The target was a t-SNARE coiled-coil homology domain-containing protein from Rotaria, possibly just one domain of it, and the binder was an 88-residue minibinder.

Target sequence: MEPKHRDTTGERMPKTGYINHITNDDREVEMDNNLQKVDSYLENLKHIAVDMGHEITNQNQQIEHITNKTDAGIERVNEANVQAKDLLQNG

Starting design: SHLSIREQLRPIKELVKEIKKLRENLLADFEGQGDKRKARLAEMILESLDTTISMIDDALANGPTPSGLADLAAEAEYAANIAKIIAN

Folding the sequences together gives this model.
């Protein structure tokens, strides 16, 4: 039958679009790749910050938990922190 | 996603601002612990994030370019590498 299916070919300045693709798509692909890198580095940076924050919080909560059990109804966050520091320094 | 480069930069800028707040809190923690090395490294990260914001703002104002976004990626990599040093 006729090359009517060449309509997609005829509409597709794609052969000449290769020239446009080279100039514009190459720039867009490079910029997309660099944005993906930016997003990856920033998500990594965020996860590291969140993990560090949780570690500090967990350490503080662990100290509070130990103090609460020791004092049986008295809770002093500052005193717990001092006790934990003394244990780390003096053993 | 079919988001343009400019449309992708805006949520990335918001992510940088979020990370900056997290890092400000970590800086305060390191200063409170007397850990001058980690505090200095955290300050370097914060300066790098300010530079990252400026690069995003320049790209939004003047139009993103391949070299501009490559520089942005290098700045983000620098901040991430410093963060890995602190974590170890």
């Amino acid at each position: 039958m006729e090359p009517k299916h060449r309509d997609t070919t005829g509409e597709r300045m794609p052969k000449t679009g290769y020239i446009n693709h080279i100039t514009n798509d190459d720039r867009e692909v490079e910029m997309d790749n660099n944005l993906q890198k930016v997003d990856s580095y920033l998500e990594n940076l965020k996860h590291i910050a969140v993990d560090m924050g949780h570690e500090i919080t967990n350490q503080n909560q662990q100290i509070e938990h130990i103090t609460n059990k020791t004092d049986a109804g008295i809770e002093r966050v500052n005193e717990a922190n001092v006790q934990a520091k003394d244990l780390l320094q003096n053993g | 996603s079919h988001l343009s480069i400019r449309e992708q930069l805006r949520p990335i800028k918001e992510l940088v601002k979020e990370i900056k707040k997290l890092r400000e809190n970590l800086l305060a923690d390191f200063e409170g612990q007397g850990d001058k090395r980690k505090a200095r490294l955290a300050e370097m990260i914060l300066e790098s994030l300010d530079t990252t914001i400026s690069m995003i703002d320049d790209a939004l104002a003047n139009g993103p370019t391949p070299s501009g976004l490559a520089d942005l990626a290098a700045e983000a990599e620098y901040a991430a590498n410093i963060a890995k040093i602190i974590a170890n």

All structures and binding effects described here were computed, not measured in a laboratory.

The starting design laid its helices 1 and 3 along a helical stretch of the target. Together they covered a largely hydrophobic stripe formed by target Met31, Leu35, Val38, Tyr41, Leu42, Leu45, Ile48, Ala49, Met52 and Ile56. At the edge, binder Glu18 made a salt bridge with target Lys46. Each step substituted binder residues in the template, the best design up to that point, and was compared with it.

## Step 1

Glu18Asp, Leu69Phe, Ala76Glu and Ala83Gln were predicted to be strongly deleterious. The variant could not be placed reliably, so its contacts are unknown. On helix 3, Leu69 had covered target Met31 and Leu35, Ala76 had faced Tyr41 and Leu42, and Ala83 had met Ile48. Adding bulk, charge and polarity along this greasy face may have been too much.

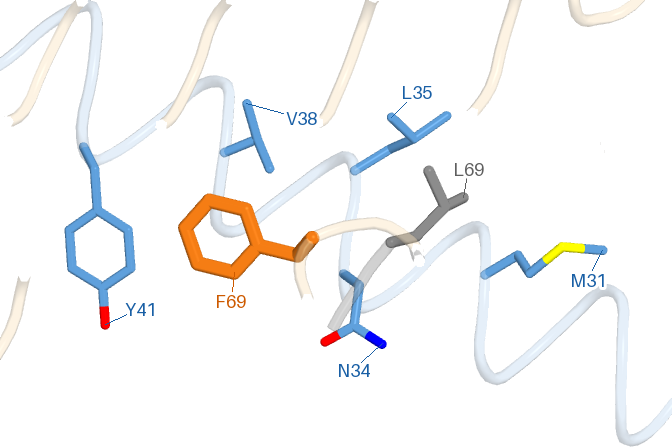
Leu69Phe overlaid on the earlier pose near target Met31, Leu35 and Val38, with the old side chain gray, the new one orange and target residues blue. Throughout, dashed lines are the polar contacts of just the one model drawn; only those that persist from model to model count as bonds in the text.

## Step 2

With Glu18Gln, Ile19Gln, Arg23Ile and Ala83Met, computed binding went down. On helix 1, neutral Gln18 lost the salt bridge to target Lys46, and Ile23 could not make arginine's hydrogen bond to the Leu45 backbone. Gln19 bonded to the target's Leu42 backbone but put an amide among hydrophobic neighbors. Met83's wider reach apparently did not compensate.

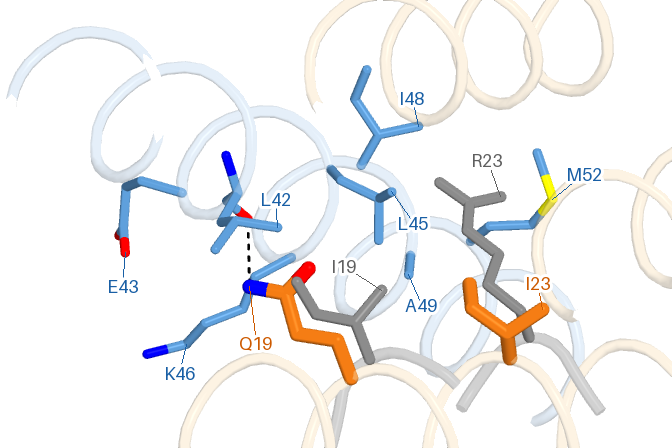
Ile19Gln and Arg23Ile beside target Leu42, Leu45, Lys46 and Ala49.

## Step 3

Leu26Phe, Leu69Val and Leu72Gly made the modelled interaction much weaker, and no dependable pose emerged. Leu26 had rested against target Ala49 and Met52, where a ring may fit poorly. On helix 3, valine shortened the side chain facing Met31 and Leu35, while glycine removed the one covering Val38 and probably loosened the helix.

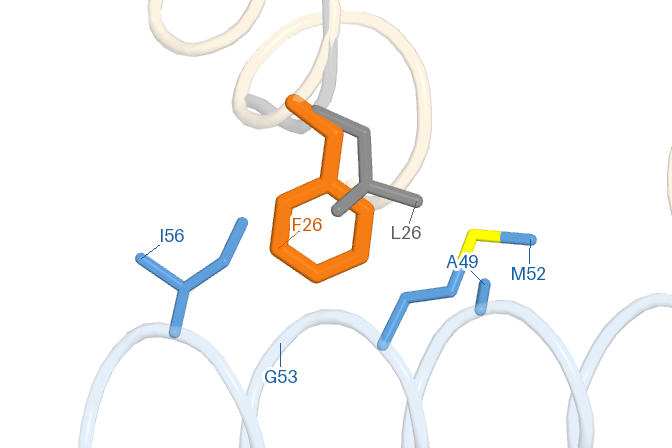
Leu26Phe overlaid on the earlier pose near target Ala49, Met52 and Ile56.

## Step 4

Leu15Ser, Leu26Val and Asp29Ala, all on helix 1, were expected to hurt. Ser15 gave up leucine's contacts with target Leu42 and Glu43, and Val26 kept Met52 but no longer reached Ala49. Ala29 still met Ile56. The smaller side chains plausibly buried less hydrophobic surface.

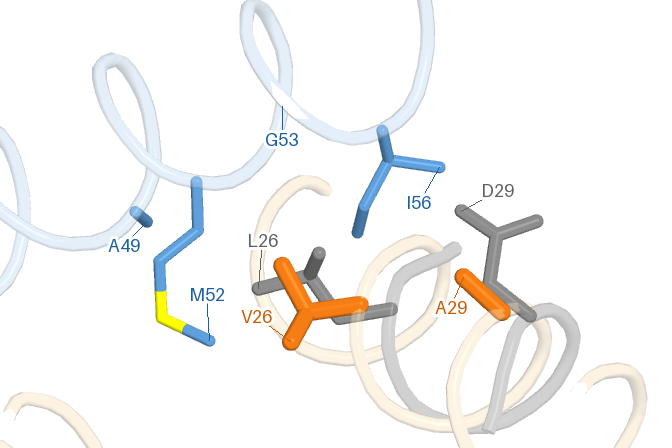
Leu26Val and Asp29Ala with target Ala49, Met52 and Ile56.

## Step 5

Computed binding fell sharply with Glu18Arg, Leu72Tyr, Ala76Gly and Lys84Asp. The pose was too uncertain to read, but arginine put a positive charge where glutamate had paired with target Lys46. In the middle of helix 3, tyrosine may have crowded Val38, and glycine removed the methyl group facing Tyr41 and Leu42.

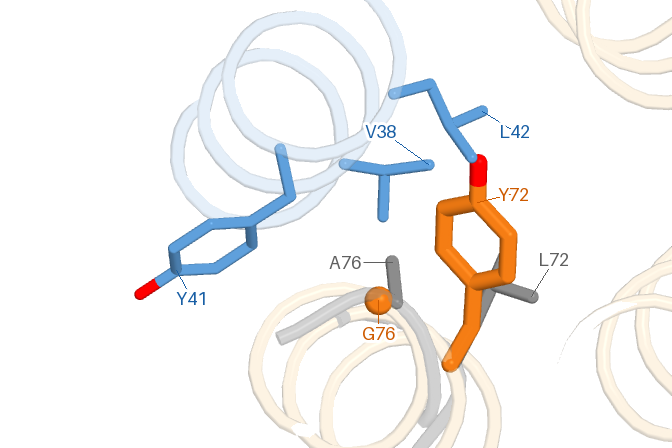
Ala76Gly and Leu72Tyr overlaid on the earlier pose near target Val38, Tyr41 and Leu42.

## Step 6

Gln8Arg, Leu15Thr and Lys84Ile made the modelled interaction much stronger. Early in helix 1, Arg8 kept the contact with target Leu35 and added a salt bridge to Asp32, suiting a spot where hydrophobic and acidic surfaces meet. Thr15 retained Leu42, Ile84 only grazed Ile48, and binder Ala79 now met Leu45. No substitution could be credited alone, and all were carried into the new template.

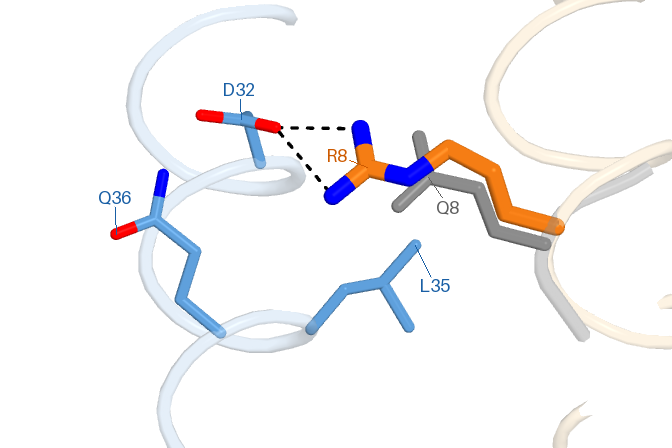
Gln8Arg with target Asp32, Leu35 and Gln36.

## Step 7

Leu9Met, Ala70Ser and Ile84Tyr were expected to hurt considerably. Met9 sat more closely against target Leu35, while positions 70 and 84 stayed at the fringe, near Asn34 and Ile48. A hydrogen bond from binder Gln33 to target Gln59 disappeared, but the contacts hardly explained so large a drop.

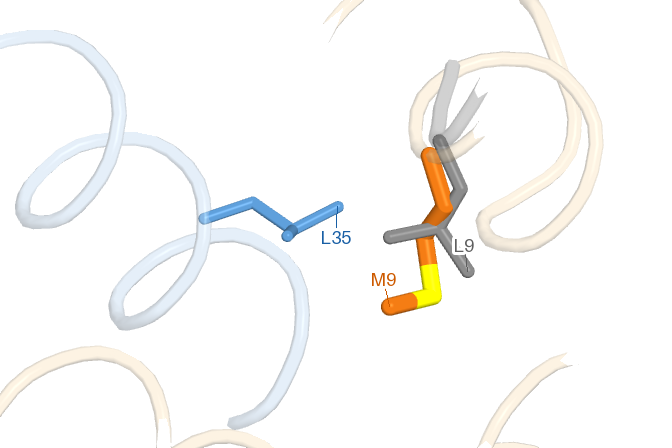
Leu9Met beside target Leu35.

## Step 8

The combination of Leu9Ile, Val16Pro and Leu72Met was predicted to be highly deleterious, and left the binding pose uncertain. Val16 had faced target Leu42 from the middle of helix 1. Proline lacks the backbone NH that a helix needs there, making it a likelier culprit than the milder swaps near Leu35 and Val38.

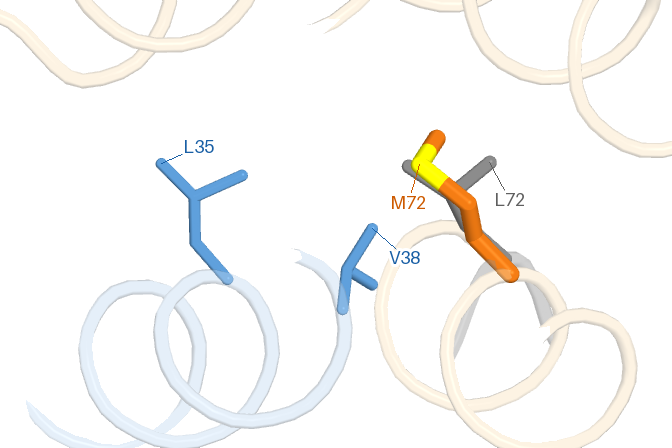
Leu72Met with target Leu35 and Val38.

## Step 9

After Leu22Met, Ala70Met and Glu77Gln, computed binding dropped steeply. Met22, on helix 1, extended beyond target Ala49 to Lys46 and Val50. Met70 remained marginal near Asn34, and Gln77 still lay against Tyr41. These contacts offered no clear reason for the loss.

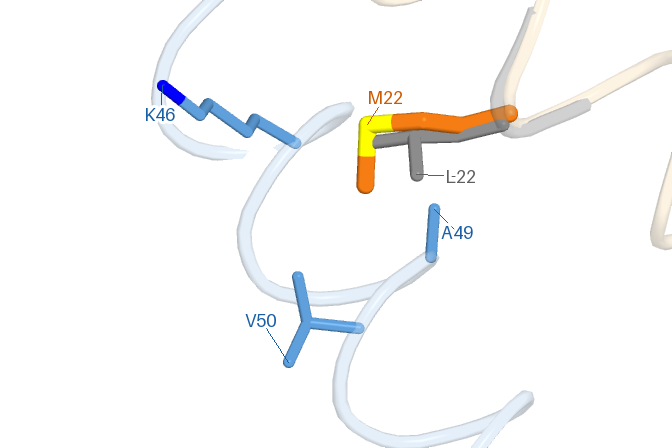
Leu22Met with target Lys46, Ala49 and Val50.

## Step 10

The modelled interaction got far weaker with Arg8Phe, Asp29Pro and Pro66Leu. Phe8 could not pair with target Asp32, and Pro29 left Ile56, though Leu66 kept proline's neighbors. The binder shifted, separating its Arg23 from target Leu45 and Ala49, and its Phe30 from Ile56. A proline distorting helix 1 could account for this.

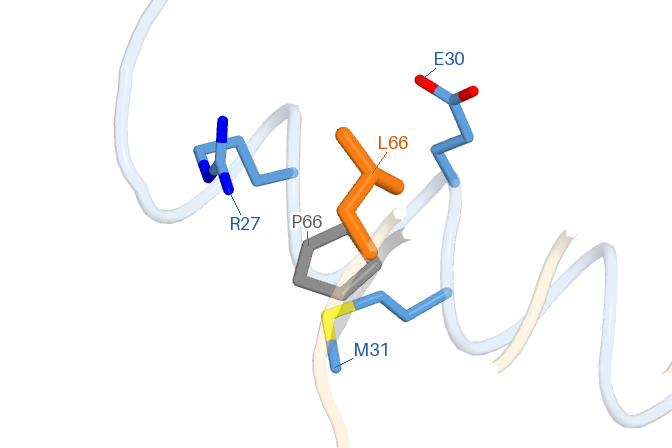
Pro66Leu near target Arg27, Glu30 and Met31, with the old binder overlaid on the new pose.

## Step 11

Arg8Leu, Leu9Gln, Leu69Glu and Ala76Ile sent computed binding far down, with no trustworthy placement. Leu8 removed the charge facing target Asp32, while Gln9 and Glu69 brought polar groups toward the hydrophobic patch of Met31 and Leu35, where burying them would be costly. Ile76 may also have crowded Tyr41.

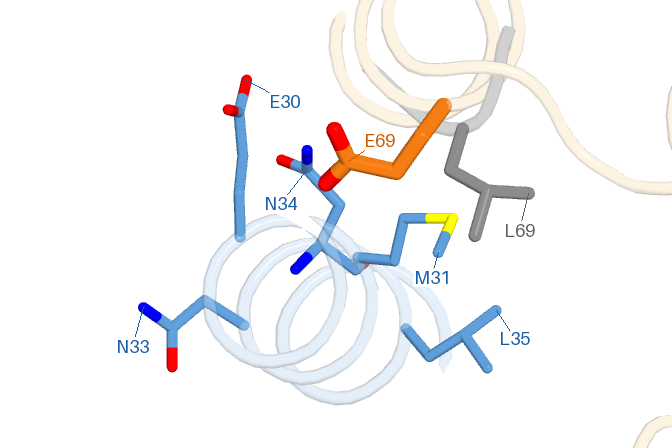
Leu69Glu overlaid on the earlier pose near target Met31, Asn34 and Leu35.

## Step 12

Arg23Phe, Pro66Val, Ala73Val and Ala80Leu were predicted to be beneficial. On helix 1, Phe23 traded a backbone hydrogen bond for nonpolar contact spanning target Leu45, Ala49 and Met52. On helix 3, Val73 settled against Asn34, Lys37, Val38 and Tyr41, which alanine had only brushed, and Leu80 added Asn44 to its contacts with Tyr41 and Leu45. Val66 kept proline's partners. Fuller coverage of the stripe probably helped, and this variant became the template.

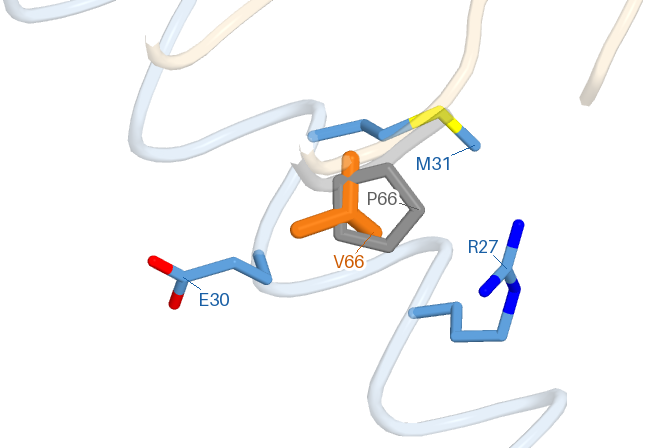
Pro66Val with target Arg27, Glu30 and Met31.

## Step 13

Leu22Ile, Asp29Lys and Val66Pro were predicted to be neutral, so the template stayed. Ile22 still met target Ala49, and Lys29 exchanged the Ile56 contact for a salt bridge to Glu55. Pro66 gained a backbone hydrogen bond to Asn34, while binder Phe30 and Ala83 lost their contacts. Gains and losses may have cancelled.

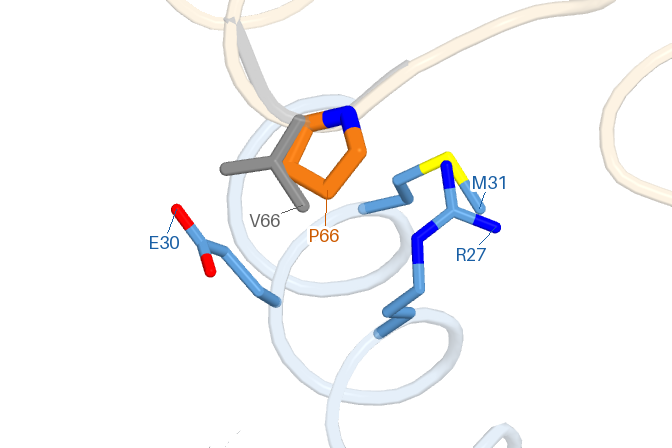
Val66Pro near target Arg27, Glu30 and Met31, with the old binder overlaid on the new pose.

## Step 14

Computed binding held about level with Arg8Gln, Val66Pro and Leu80Ala, which were not kept. Gln8 replaced the salt bridge to target Asp32 with a hydrogen bond, and Ala80 retained only Tyr41. All three restored starting residues, suggesting that Arg8, Val66 and Leu80 were not essential in this template.

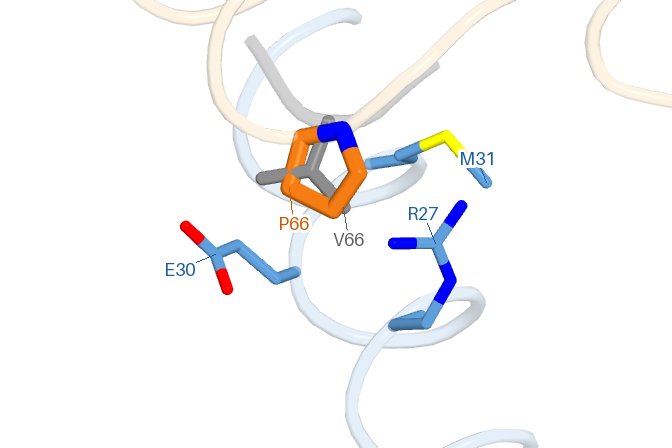
Val66Pro beside target Arg27, Glu30 and Met31.

## Step 15

Val16Tyr, Leu26Met, Leu72Val and Ala83Asp weakened the modelled interaction greatly. Tyr16 and Val72 kept their partners, target Leu42 and Val38, and Met26 reached on to Ile56. Late in helix 3, however, Asp83 pressed a carboxylate against Leu45 and Ile48, which offer nothing to offset its charge. That was a plausible cause, though not an isolated one.

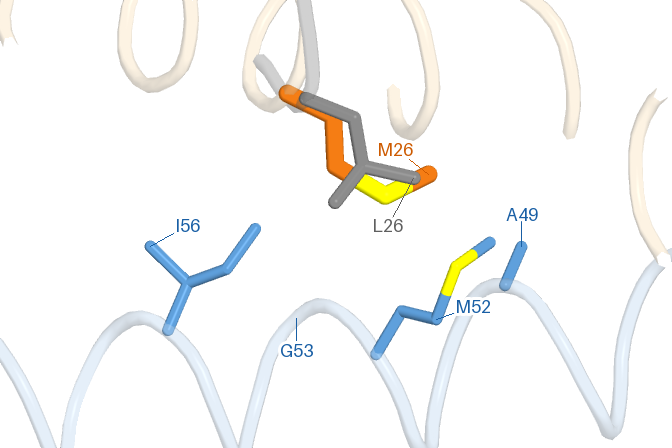
Leu26Met with target Ala49, Met52 and Ile56.

## Step 16

Arg8Gln, Glu31Arg, Val66Pro and Ala79Ser left computed binding essentially unchanged, and the template stood. Gln8 held target Leu35 without bonding to Asp32, again suggesting that the salt bridge was dispensable. Binder position 31 had no lasting contact with either charge, Ser79 only skimmed Leu45, and Pro66 again bonded through its backbone to Asn34.

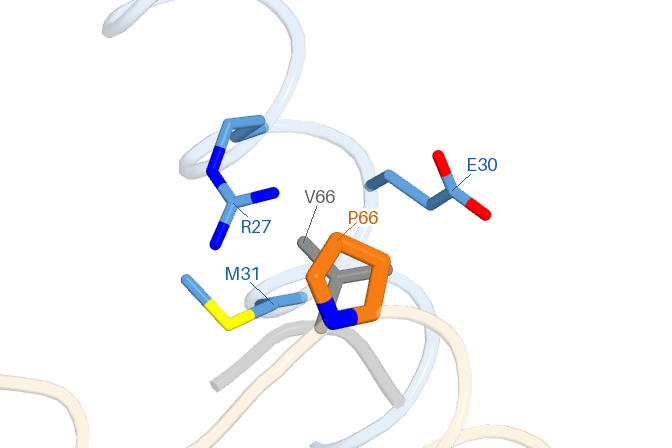
Val66Pro and the neighboring target residues Arg27, Glu30 and Met31.

## Step 17

Val16Phe, Phe30Tyr and Leu72Phe were expected to hurt. Phe16 spread from target Leu42 to Val38, which Phe72 also contacted, and Tyr30 stayed on Ile56. Binder Ile12 lost target Asp39 and Val73 lost Tyr41, hinting that rings converging from both helices crowded the center of the interface.

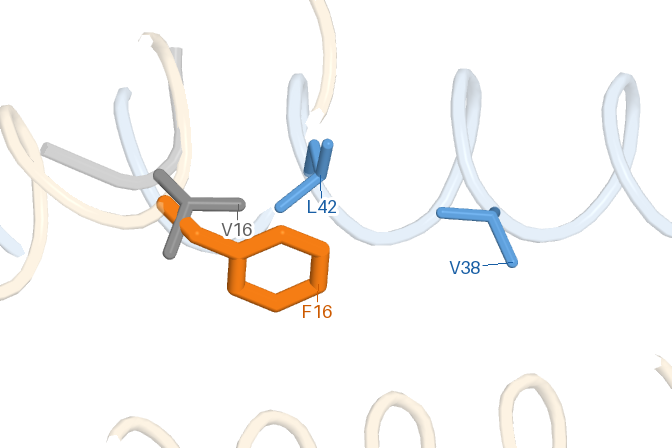
Val16Phe with target Val38 and Leu42.

## Step 18

Glu18Asp, Gln33Met and Val73Ala were predicted to make little difference and were not adopted. The shorter Asp18 lost its hold on target Lys46, Ala73 drew back from the surface around Val38 and Tyr41, and Met33 remained peripheral. Neither that salt bridge nor valine's closer fit appeared indispensable.

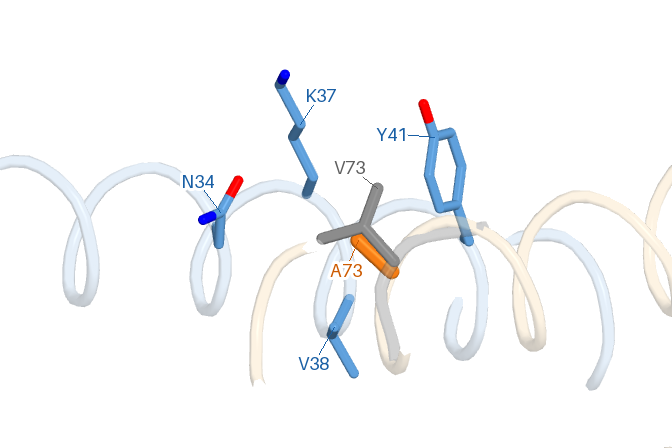
Val73Ala near target Asn34, Lys37, Val38 and Tyr41, with the old binder overlaid on the new pose.

## Step 19

With Leu69Ile, Val73Phe and Ile86Phe, all on helix 3, the modelled interaction got weaker. Ile69 and Phe73 both lost target Asn34, and Phe86 lost Met52. Binder Leu72 and Ala76 also parted from Val38 and Tyr41, as though the larger ring at 73 had propped the helix away.

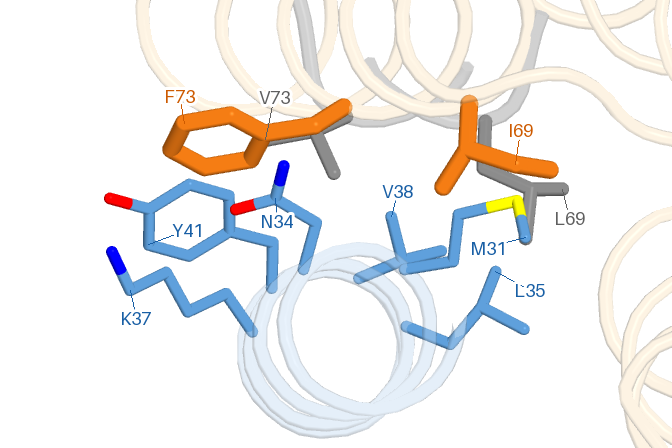
Val73Phe and Leu69Ile with target Met31, Asn34, Leu35, Lys37, Val38 and Tyr41.

## What the predictions favor

The best design came from step 12 and carried Gln8Arg, Leu15Thr, Arg23Phe, Pro66Val, Ala73Val, Ala80Leu and Lys84Ile. Its interface was modelled with confidence, and its predicted binding was far stronger than the starting design's.

Final design: SHLSIRERLRPIKETVKEIKKLFENLLADFEGQGDKRKARLAEMILESLDTTISMIDDALANGPTVSGLADLVAEAEYALNIAIIIAN

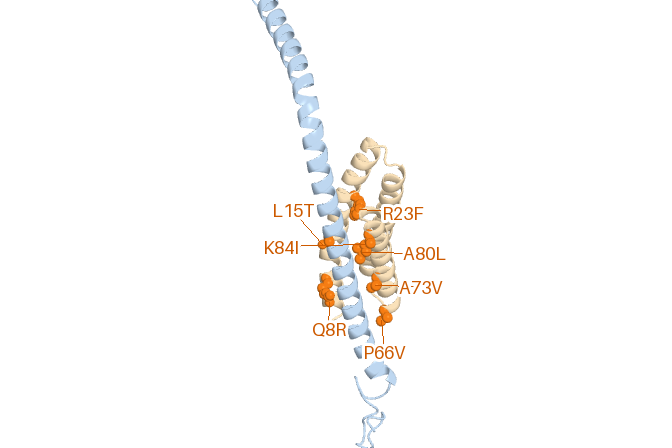
The final complex, with the target pale blue, the binder pale orange and side chains that differ from the start as orange spheres.

The predictions favored continuous nonpolar coverage of the target's stripe from both helices. Binder Ile5 and Leu69 covered target Met31 and Leu35, while Ile12, Val16, Ile19 and Leu72 supplied medium aliphatic side chains for Val38, Leu42 and Leu45. Farther along, Leu22, Phe23, Leu26, Phe30 and Ile86 covered Ala49, Met52 and Ile56. Phe23 was the only substitution from step 12 never reversed, although its effect was not isolated. Alanine suited positions 76 and 83, facing Tyr41 and Ile48.

Other sites seemed more tolerant, accepting arginine or glutamine at 8, proline or valine at 66, alanine or valine at 73, and alanine or leucine at 80. The salt bridges to target Asp32 and Lys46 suited the interface's edge but appeared individually optional.

Because substitutions always came in groups, the warnings are inferences. The predictions disfavored acidic side chains at 69, 76 and 83, aromatic rings at 16, 72 and 73, proline within helix 1, and glycine in the middle of helix 3.